Mutating an antibody Fv against a POTRA domain-containing protein

The target was a POTRA domain-containing protein from a Verrucomicrobiota bacterium: MKALGFLGLFFIMNGSPLFAGPLQFAGGDGSSIESAVIIRGAKNEGEGISAEHQYLSSHFGSWFLKRQALINKKGRFYDQMQITDKTGSDRLVYFDITEFFAK

The starting Fv, numbered sequentially along each chain, was: VH: EVQLVESGGGLVQPGGSLRLSCAASGFTFSIYNMVWVRQAPGKGLEWVAFIKFNGSKKYYADTMKGRFTISRDNSKNTLYLQMNSLRAEDTAVYYCTRNSLIQASQPVWGQGTLVTVSS VL: DIQMTQSPSSLSASVGDRVTITCSASSSVYYYYWYQQKPGKSPKPWIYRTNNLHSGVPSRFSGSGSGTDFTLTISSLQPEDFATYYCQHLFSYPGTFGQGTKVEIK

Predicted complex (target, then binder):
Amino acid sequence: MKALGFLGLFFIMNGSPLFAGPLQFAGGDGSSIESAVIIRGAKNEGEGISAEHQYLSSHFGSWFLKRQALINKKGRFYDQMQITDKTGSDRLVYFDITEFFAK
Amino acid sequence: EVQLVESGGGLVQPGGSLRLSCAASGFTFSIYNMVWVRQAPGKGLEWVAFIKFNGSKKYYADTMKGRFTISRDNSKNTLYLQMNSLRAEDTAVYYCTRNSLIQASQPVWGQGTLVTVSS
Amino acid sequence: DIQMTQSPSSLSASVGDRVTITCSASSSVYYYYWYQQKPGKSPKPWIYRTNNLHSGVPSRFSGSGSGTDFTLTISSLQPEDFATYYCQHLFSYPGTFGQGTKVEIK
């Protein structure tokens, strides 16, 4: 059990306490649509964006966004994020955002 | 190419009603969340209303709540704003935008339509 | 609602000056968005997700910040940069705008 993913962050930043349930990351490593990181437990797009940021920071440290695109494929929605990490390396990270975006 | 074209603005008396339309072209309208933003003459930008791509959720600024209704017809690629009980302070240029929380890296703004509320 | 406060409300500067506009949110947001608007025109998307320039935006523009405090910087002001600049958050609804900062020629 990932204690941080369960008890992780109080998000008062959304103008209210948010904690109906824990944010979870499922799926793969985000290197392709087929292995997209699945974001679960976000109640709205704001929490979803925060979860993407949390995932990227925890896995890549310092990073910045080069570009972003929304992809709709077979009824699912993906946030394709092209980032540059602290070493100057570029990569694409795919998030399946269907749970919070499509609701 | 991606376009948003607002229409339906005009002169209306206080207490009157007006329906704005926003015609979308050049993109798959039915997967984009949509927003109305307005700007009174000489004033700043004011967020008005939001609608989910499938119409399942709508949010309004407090000052418009109960008077304005956002809607969409995905089969016609059209966004609407029904404005009732209009007041002088509703005088503004109204813009429709493709500018949601997730999709803000590819925003599109129309040229706007002017609503004037005066007796 | 999250309130957005821009500072200054207006400024006068000379061509070549470094200009900084700040935007403060009443609670933490992850990303800020900036727009440029000239009189009689629709707002133009300028900076997205805090520090990403939209297509066609000159490299003299930059954005930075985190949490509640964000900046837009023009490293060397050019004549075409005289406009009003707005910040916005999109973290929650309503996605409120700052009141604007008018940049004028000195």

All structures and binding effects described here were computed, and none was measured in an experiment.

The first mutant combined heavy-chain I31L and Q103G. Ile31, in CDR-H1, had rested against target Asn72 and Phe77, and Gln103, in CDR-H3, against target Leu70. Computed binding went down, and no reliable bound structure emerged. Glycine has no side chain to cover Leu70 and may have loosened the loop, although either mutation could have been responsible.

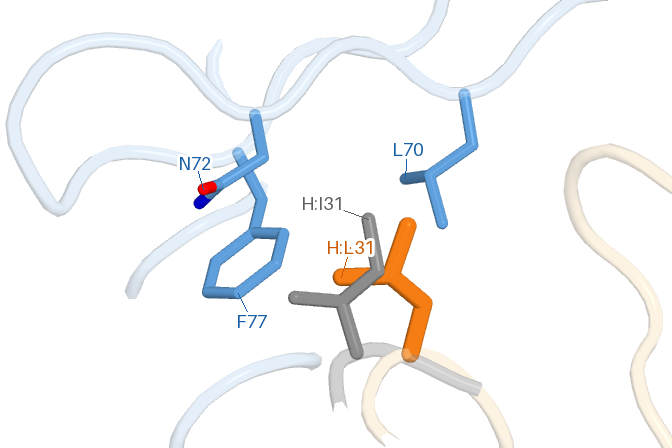
Heavy-chain I31L near target Leu70, Asn72 and Phe77, with the old side chain gray, the new one orange and target residues blue. Throughout, dashed lines are the polar contacts of just the one model drawn; the text goes by what most predictions agree on, which may be fewer bonds.

Light-chain Y31F and N52V came next. Tyr31, in CDR-L1, had touched target Ile49, while Asn52, in CDR-L2, had hydrogen-bonded to the backbone of target Leu65. Predicted affinity was higher, and this mutant became the parent. Phe31 reached target His53 as well as Ile49, and Val52 stayed against Leu65 without the hydrogen bond. Light-chain Arg49 also gained a salt bridge to target Glu52. A less polar ring may have suited the helix around Ile49, but the two mutations were not separated.

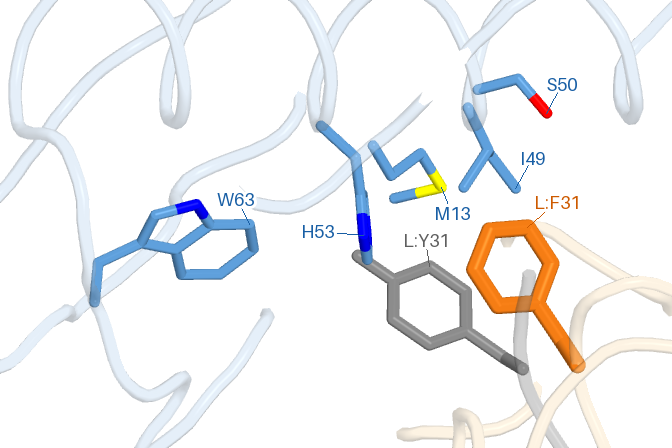
Light-chain Y31F beside target Ile49, Ser50 and His53.

Heavy-chain F53Y was paired with heavy-chain I102S. Phe53, in CDR-H2, had contacted target Phe77, Phe101 and Ala102. Ile102, in CDR-H3, had nestled among target Glu45, Ile49, Asp79, Ile97 and Phe101. The mutant badly underperformed in silico. Tyr53 lost Ala102, and Ser102 kept only Phe101 and Glu45, hydrogen-bonding to the latter. A small polar side chain probably left this largely hydrophobic pocket underfilled.

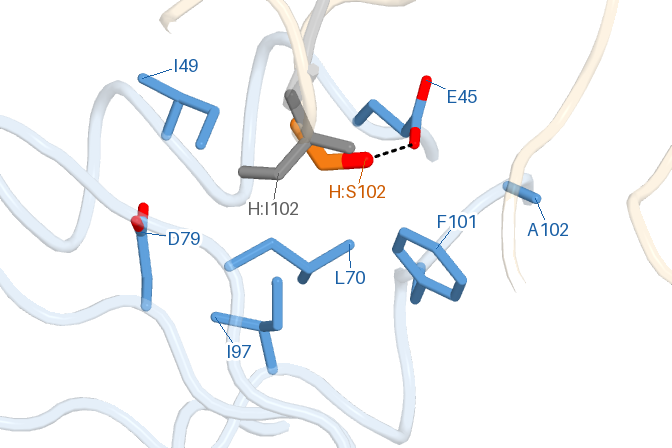
Heavy-chain I102S among target Glu45, Ile49, Ile97 and Phe101.

Light-chain F31Y restored the tyrosine facing target Ile49 and His53, while light-chain Y48D replaced a framework residue that had hydrogen-bonded to the backbone of target Gln68. By the model, this mutant was less likely to bind. The Fv shifted on the target, Tyr31 lost His53, and Asp48 found no stable partner. Aspartate was probably too short to stand in for tyrosine.

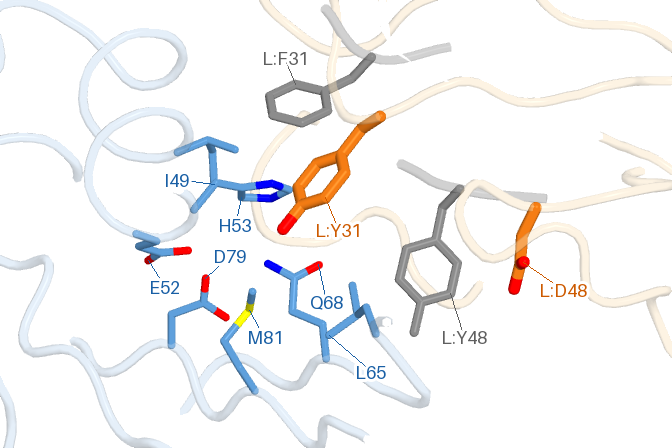
Light-chain F31Y and Y48D with target Ile49, His53 and Gln68.

Leucine was then placed at position 31 of both chains. Heavy-chain I31L altered the contact with target Asn72 and Phe77, and light-chain F31L removed the ring lying on target Ile49 and His53. Computed binding fell sharply. The model gave no dependable complex, so no contacts could explain the loss, though heavy-chain I31L had now appeared in two such mutants.

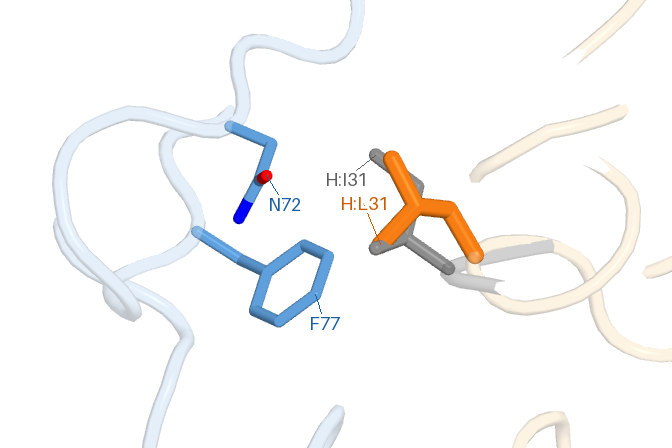
Heavy-chain I31L next to target Asn72 and Phe77.

Another mutant carried heavy-chain K52N and light-chain S55Y. Lys52, in CDR-H2, had formed a salt bridge with target Glu45 and a hydrogen bond to the backbone of target Phe101. Ser55, in CDR-L2, had made no lasting contact. Predicted affinity was much lower, and the placement of the Fv became uncertain. Asparagine lacks the charge and reach of lysine, but the added tyrosine may also have interfered.

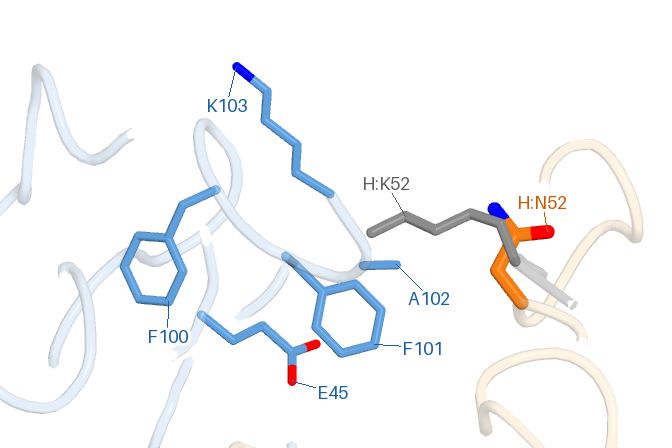
Heavy-chain K52N near target Glu45, Phe101 and Ala102.

Heavy-chain I102L changed the branching of the residue in the pocket by target Ile49, Ile97 and Phe101, and light-chain F31W enlarged the ring on target Ile49 and His53. The pair fell far short of the parent in silico. Leu102 still occupied the pocket, gaining target Phe100 but losing Asp79 and a backbone hydrogen bond to Glu45. Trp31 kept both neighbours, while light-chain Arg49 lost its salt bridge to target Glu52. These modest differences did not readily explain so large a drop.

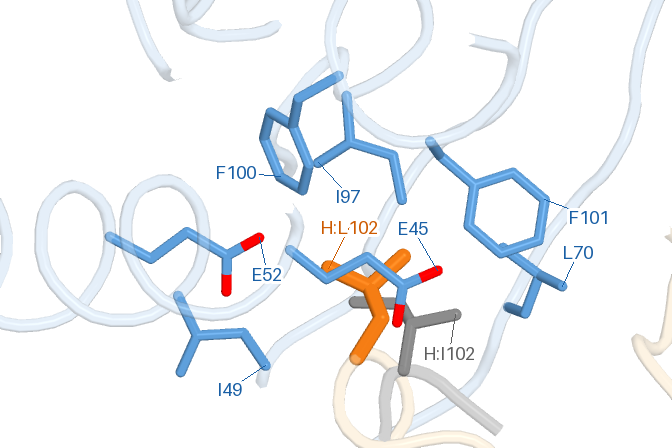
Heavy-chain I102L surrounded by target Glu45, Ile49, Ile97, Phe100 and Phe101.

Heavy-chain I31H and light-chain Y48I replaced, respectively, the isoleucine on target Asn72 and Phe77 and the tyrosine bonded to the backbone of target Gln68. Computed binding decreased. His31 hydrogen-bonded to Asn72 but left Phe77, and Ile48 made no persistent contact. Heavy-chain Ser105 also lost its bond to the Gln68 backbone. The new polar contact apparently could not offset these losses.

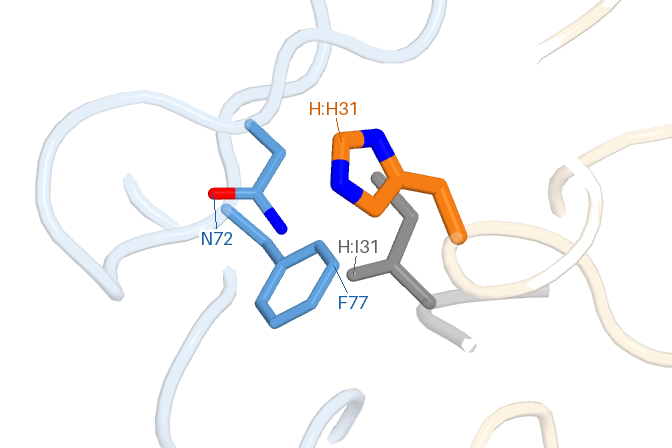
Heavy-chain I31H facing target Asn72 and Phe77.

Heavy-chain I102F was tested with light-chain F31L. Ile102 had sat in the pocket lined by target Ile49, Ile97 and Phe101, and Phe31 had covered target Ile49 and His53. The model judged this mutant far more likely to bind, and it became the parent. Phe102 touched all of the isoleucine's packing partners plus target Phe100, and kept the backbone hydrogen bond to target Gln68. Leu31 held only Ile49, while light-chain Tyr30 picked up Ile49 and His53. Leu102 had also reached Phe100, so an aromatic ring may have mattered more than that extra contact, although F31L could have shared in the gain.

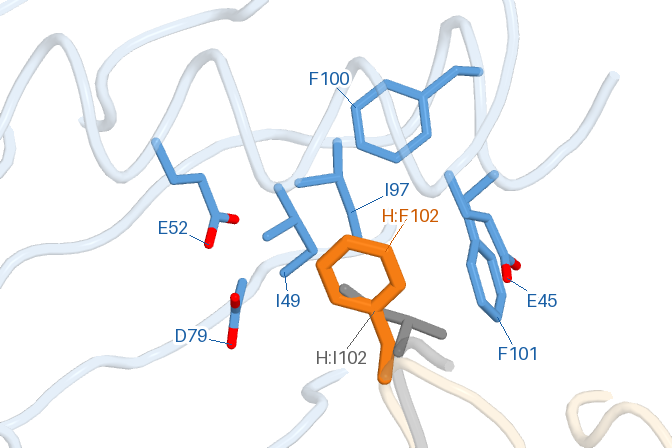
Heavy-chain I102F among target Ile49, Ile97, Phe100 and Phe101.

Heavy-chain L101V shortened a CDR-H3 residue lying on target Glu45 and Ile49, and light-chain V52E put a charge where valine had met target Leu65 and Lys66. Predicted affinity dropped steeply. Both new side chains only grazed the target, the Fv moved, and heavy-chain Ser105 lost its hydrogen bonds to target Gln68. Valine may have been too short to reach the helix, and glutamate poorly suited to Leu65.

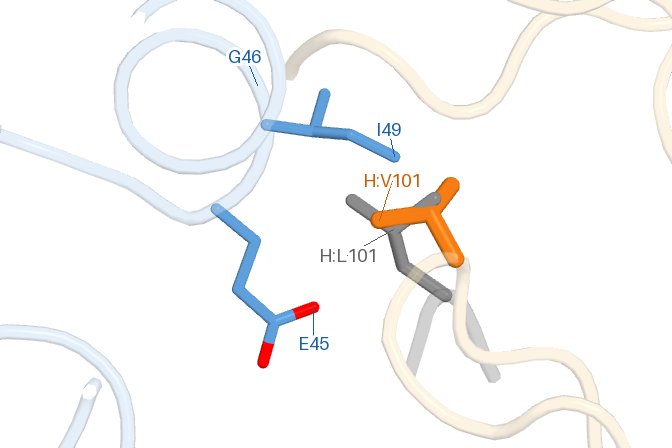
Heavy-chain L101V beside target Glu45, Gly46 and Ile49.

Heavy-chain N54K and light-chain R49V followed. Asn54, in CDR-H2, had only brushed target Ala102. Arg49, in CDR-L2, had formed salt bridges with target Glu52 and Asp79 and leaned on Leu65 and Gln68. This mutant underperformed the parent in silico. Lys54 gained a hydrogen bond to the Ala102 backbone, but Val49 retained only Leu65, and two heavy-chain hydrogen bonds to Gln68 disappeared. Removing a positive charge from between two acidic residues was the likelier cost.

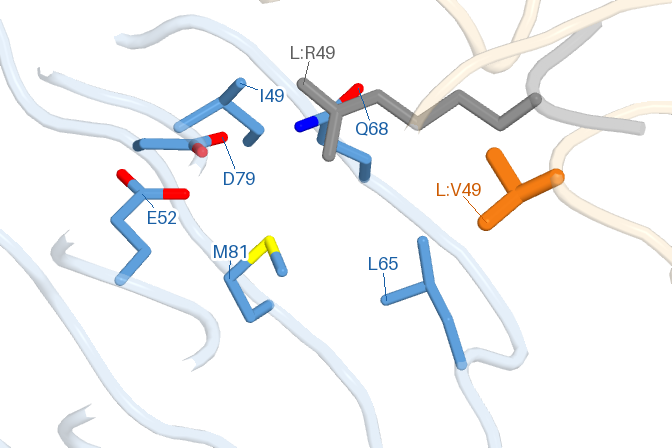
Light-chain R49V with target Glu52, Leu65, Gln68 and Asp79.

Two aromatic residues entered the heavy chain through K57Y and Q103F. Lys57, in CDR-H2, had scarcely reached target Lys103, and Gln103 had lain against target Leu70. The mutant was much less likely to bind, by the model, which could not place it with confidence. A rigid ring may have crowded the strand around Leu70, but no contacts were available to confirm this.

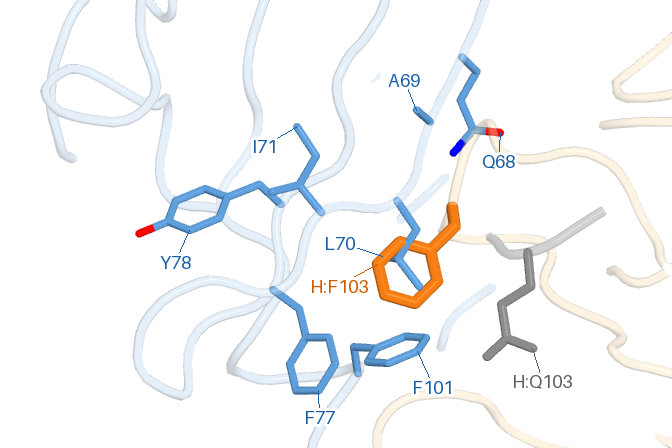
Heavy-chain Q103F, overlaid on the parent's bound structure, near target Gln68, Leu70 and Phe77.

Heavy-chain I31L, at the contact with target Asn72 and Phe77, was next combined with heavy-chain S105D. Ser105, in CDR-H3, had hydrogen-bonded to both the side chain and the backbone of target Gln68. Computed binding went down markedly. Leu31 merely skimmed the target, Asp105 held no steady contact, and heavy-chain Phe102 and light-chain Tyr48 lost their bonds to Gln68. Other bonds to Gln68 formed but apparently did not compensate. Unlike serine, a charged aspartate side chain cannot donate a hydrogen bond to a backbone carbonyl.

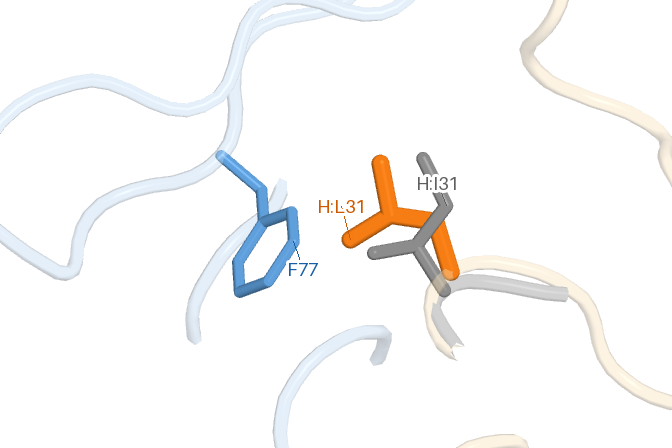
Heavy-chain I31L near target Phe77, with the parent overlaid on the mutant's bound structure.

Heavy-chain F102N replaced the ring in the target's hydrophobic pocket, and light-chain F91P replaced a CDR-L3 ring resting on target Gly46. Predicted affinity was far lower, with no trustworthy bound structure. Like serine earlier, asparagine was probably too small and polar for the pocket, and proline may also have distorted its loop.

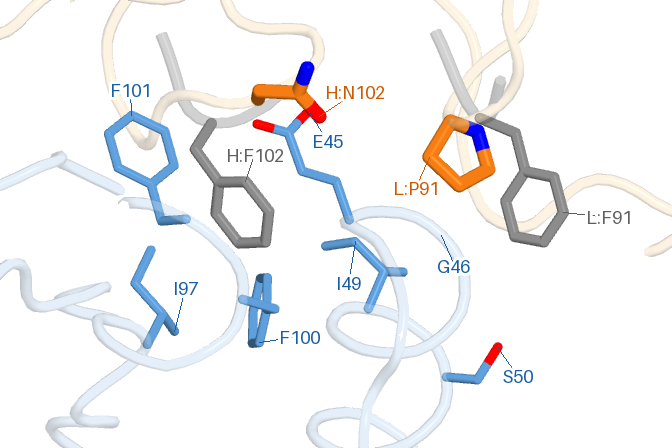
Heavy-chain F102N and light-chain F91P, overlaid on the parent's bound structure, with target Gly46, Ile49, Ile97 and Phe101.

Light-chain Y30I was combined with light-chain V52N. Tyr30, in CDR-L1, had touched target Ile49, Ser50 and His53 and hydrogen-bonded to Ser50, while Val52 had contacted target Leu65 and Lys66. The mutant outperformed the parent in silico and was carried forward. Ile30 kept Ile49 and His53, and Asn52 kept Leu65. Heavy-chain Lys52 lost its salt bridge and hydrogen bond, settling on target Ala102 instead. A compact hydrophobic residue may have fitted the helix better, but the contacts offered no clear explanation.

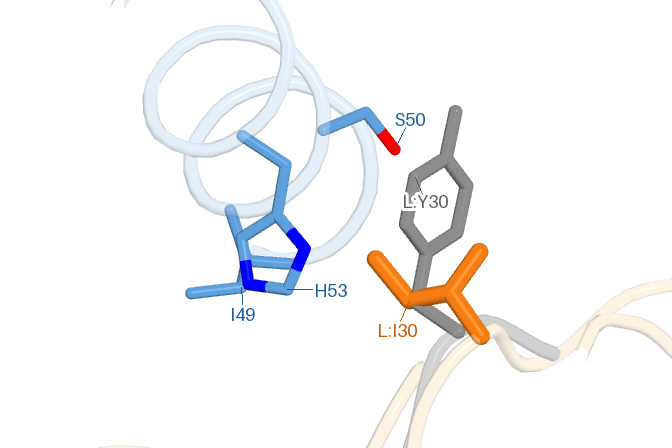
Light-chain Y30I against target Ile49, Ser50 and His53.

This last mutant was the best overall, with a confidently modelled interface and much higher predicted affinity than the starting Fv. It differed from the start by heavy-chain I102F and light-chain Y30I and Y31L. Its sequence was: VH: EVQLVESGGGLVQPGGSLRLSCAASGFTFSIYNMVWVRQAPGKGLEWVAFIKFNGSKKYYADTMKGRFTISRDNSKNTLYLQMNSLRAEDTAVYYCTRNSLFQASQPVWGQGTLVTVSS VL: DIQMTQSPSSLSASVGDRVTITCSASSSVILYYWYQQKPGKSPKPWIYRTNNLHSGVPSRFSGSGSGTDFTLTISSLQPEDFATYYCQHLFSYPGTFGQGTKVEIK

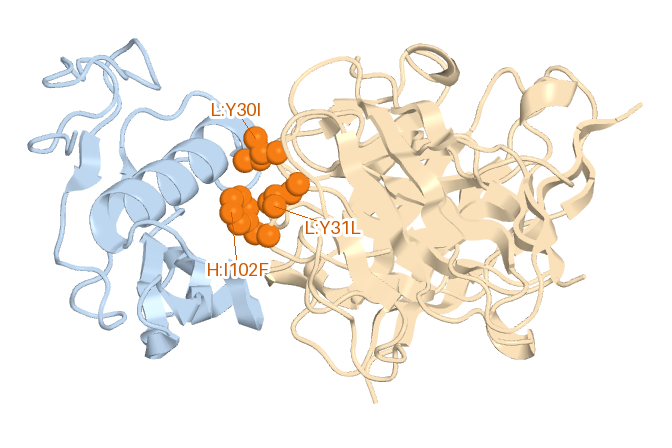
The final complex, with the target pale blue, the Fv pale orange and side chains that differ from the start as orange spheres.

Because mutations always came in pairs, preferences at single positions remain inferences. The predictions favored phenylalanine at heavy-chain 102, filling the pocket formed by target Ile49, Ile97, Phe100 and Phe101. Along the target helix bearing Glu45, Ile49 and His53, they favored aliphatic side chains: leucine at heavy-chain 101 and light-chain 31, and isoleucine at light-chain 30. Heavy-chain Ile31 and Phe53 covered target Phe77, and heavy-chain Gln103 covered Leu70.

Around this core, the model favored a small hydrogen-bond donor at heavy-chain 105 for target Gln68 and arginine at light-chain 49 for target Asp79. Light-chain 52 accepted either valine or asparagine against target Leu65. Heavy-chain Lys52 and light-chain Tyr48 and Phe91 appeared worth keeping, since every mutant replacing them had lower computed binding. The predictions argued against small polar residues or leucine at heavy-chain 102, leucine at heavy-chain 31, glycine or phenylalanine at heavy-chain 103, and acidic residues facing target Leu65 or Gln68.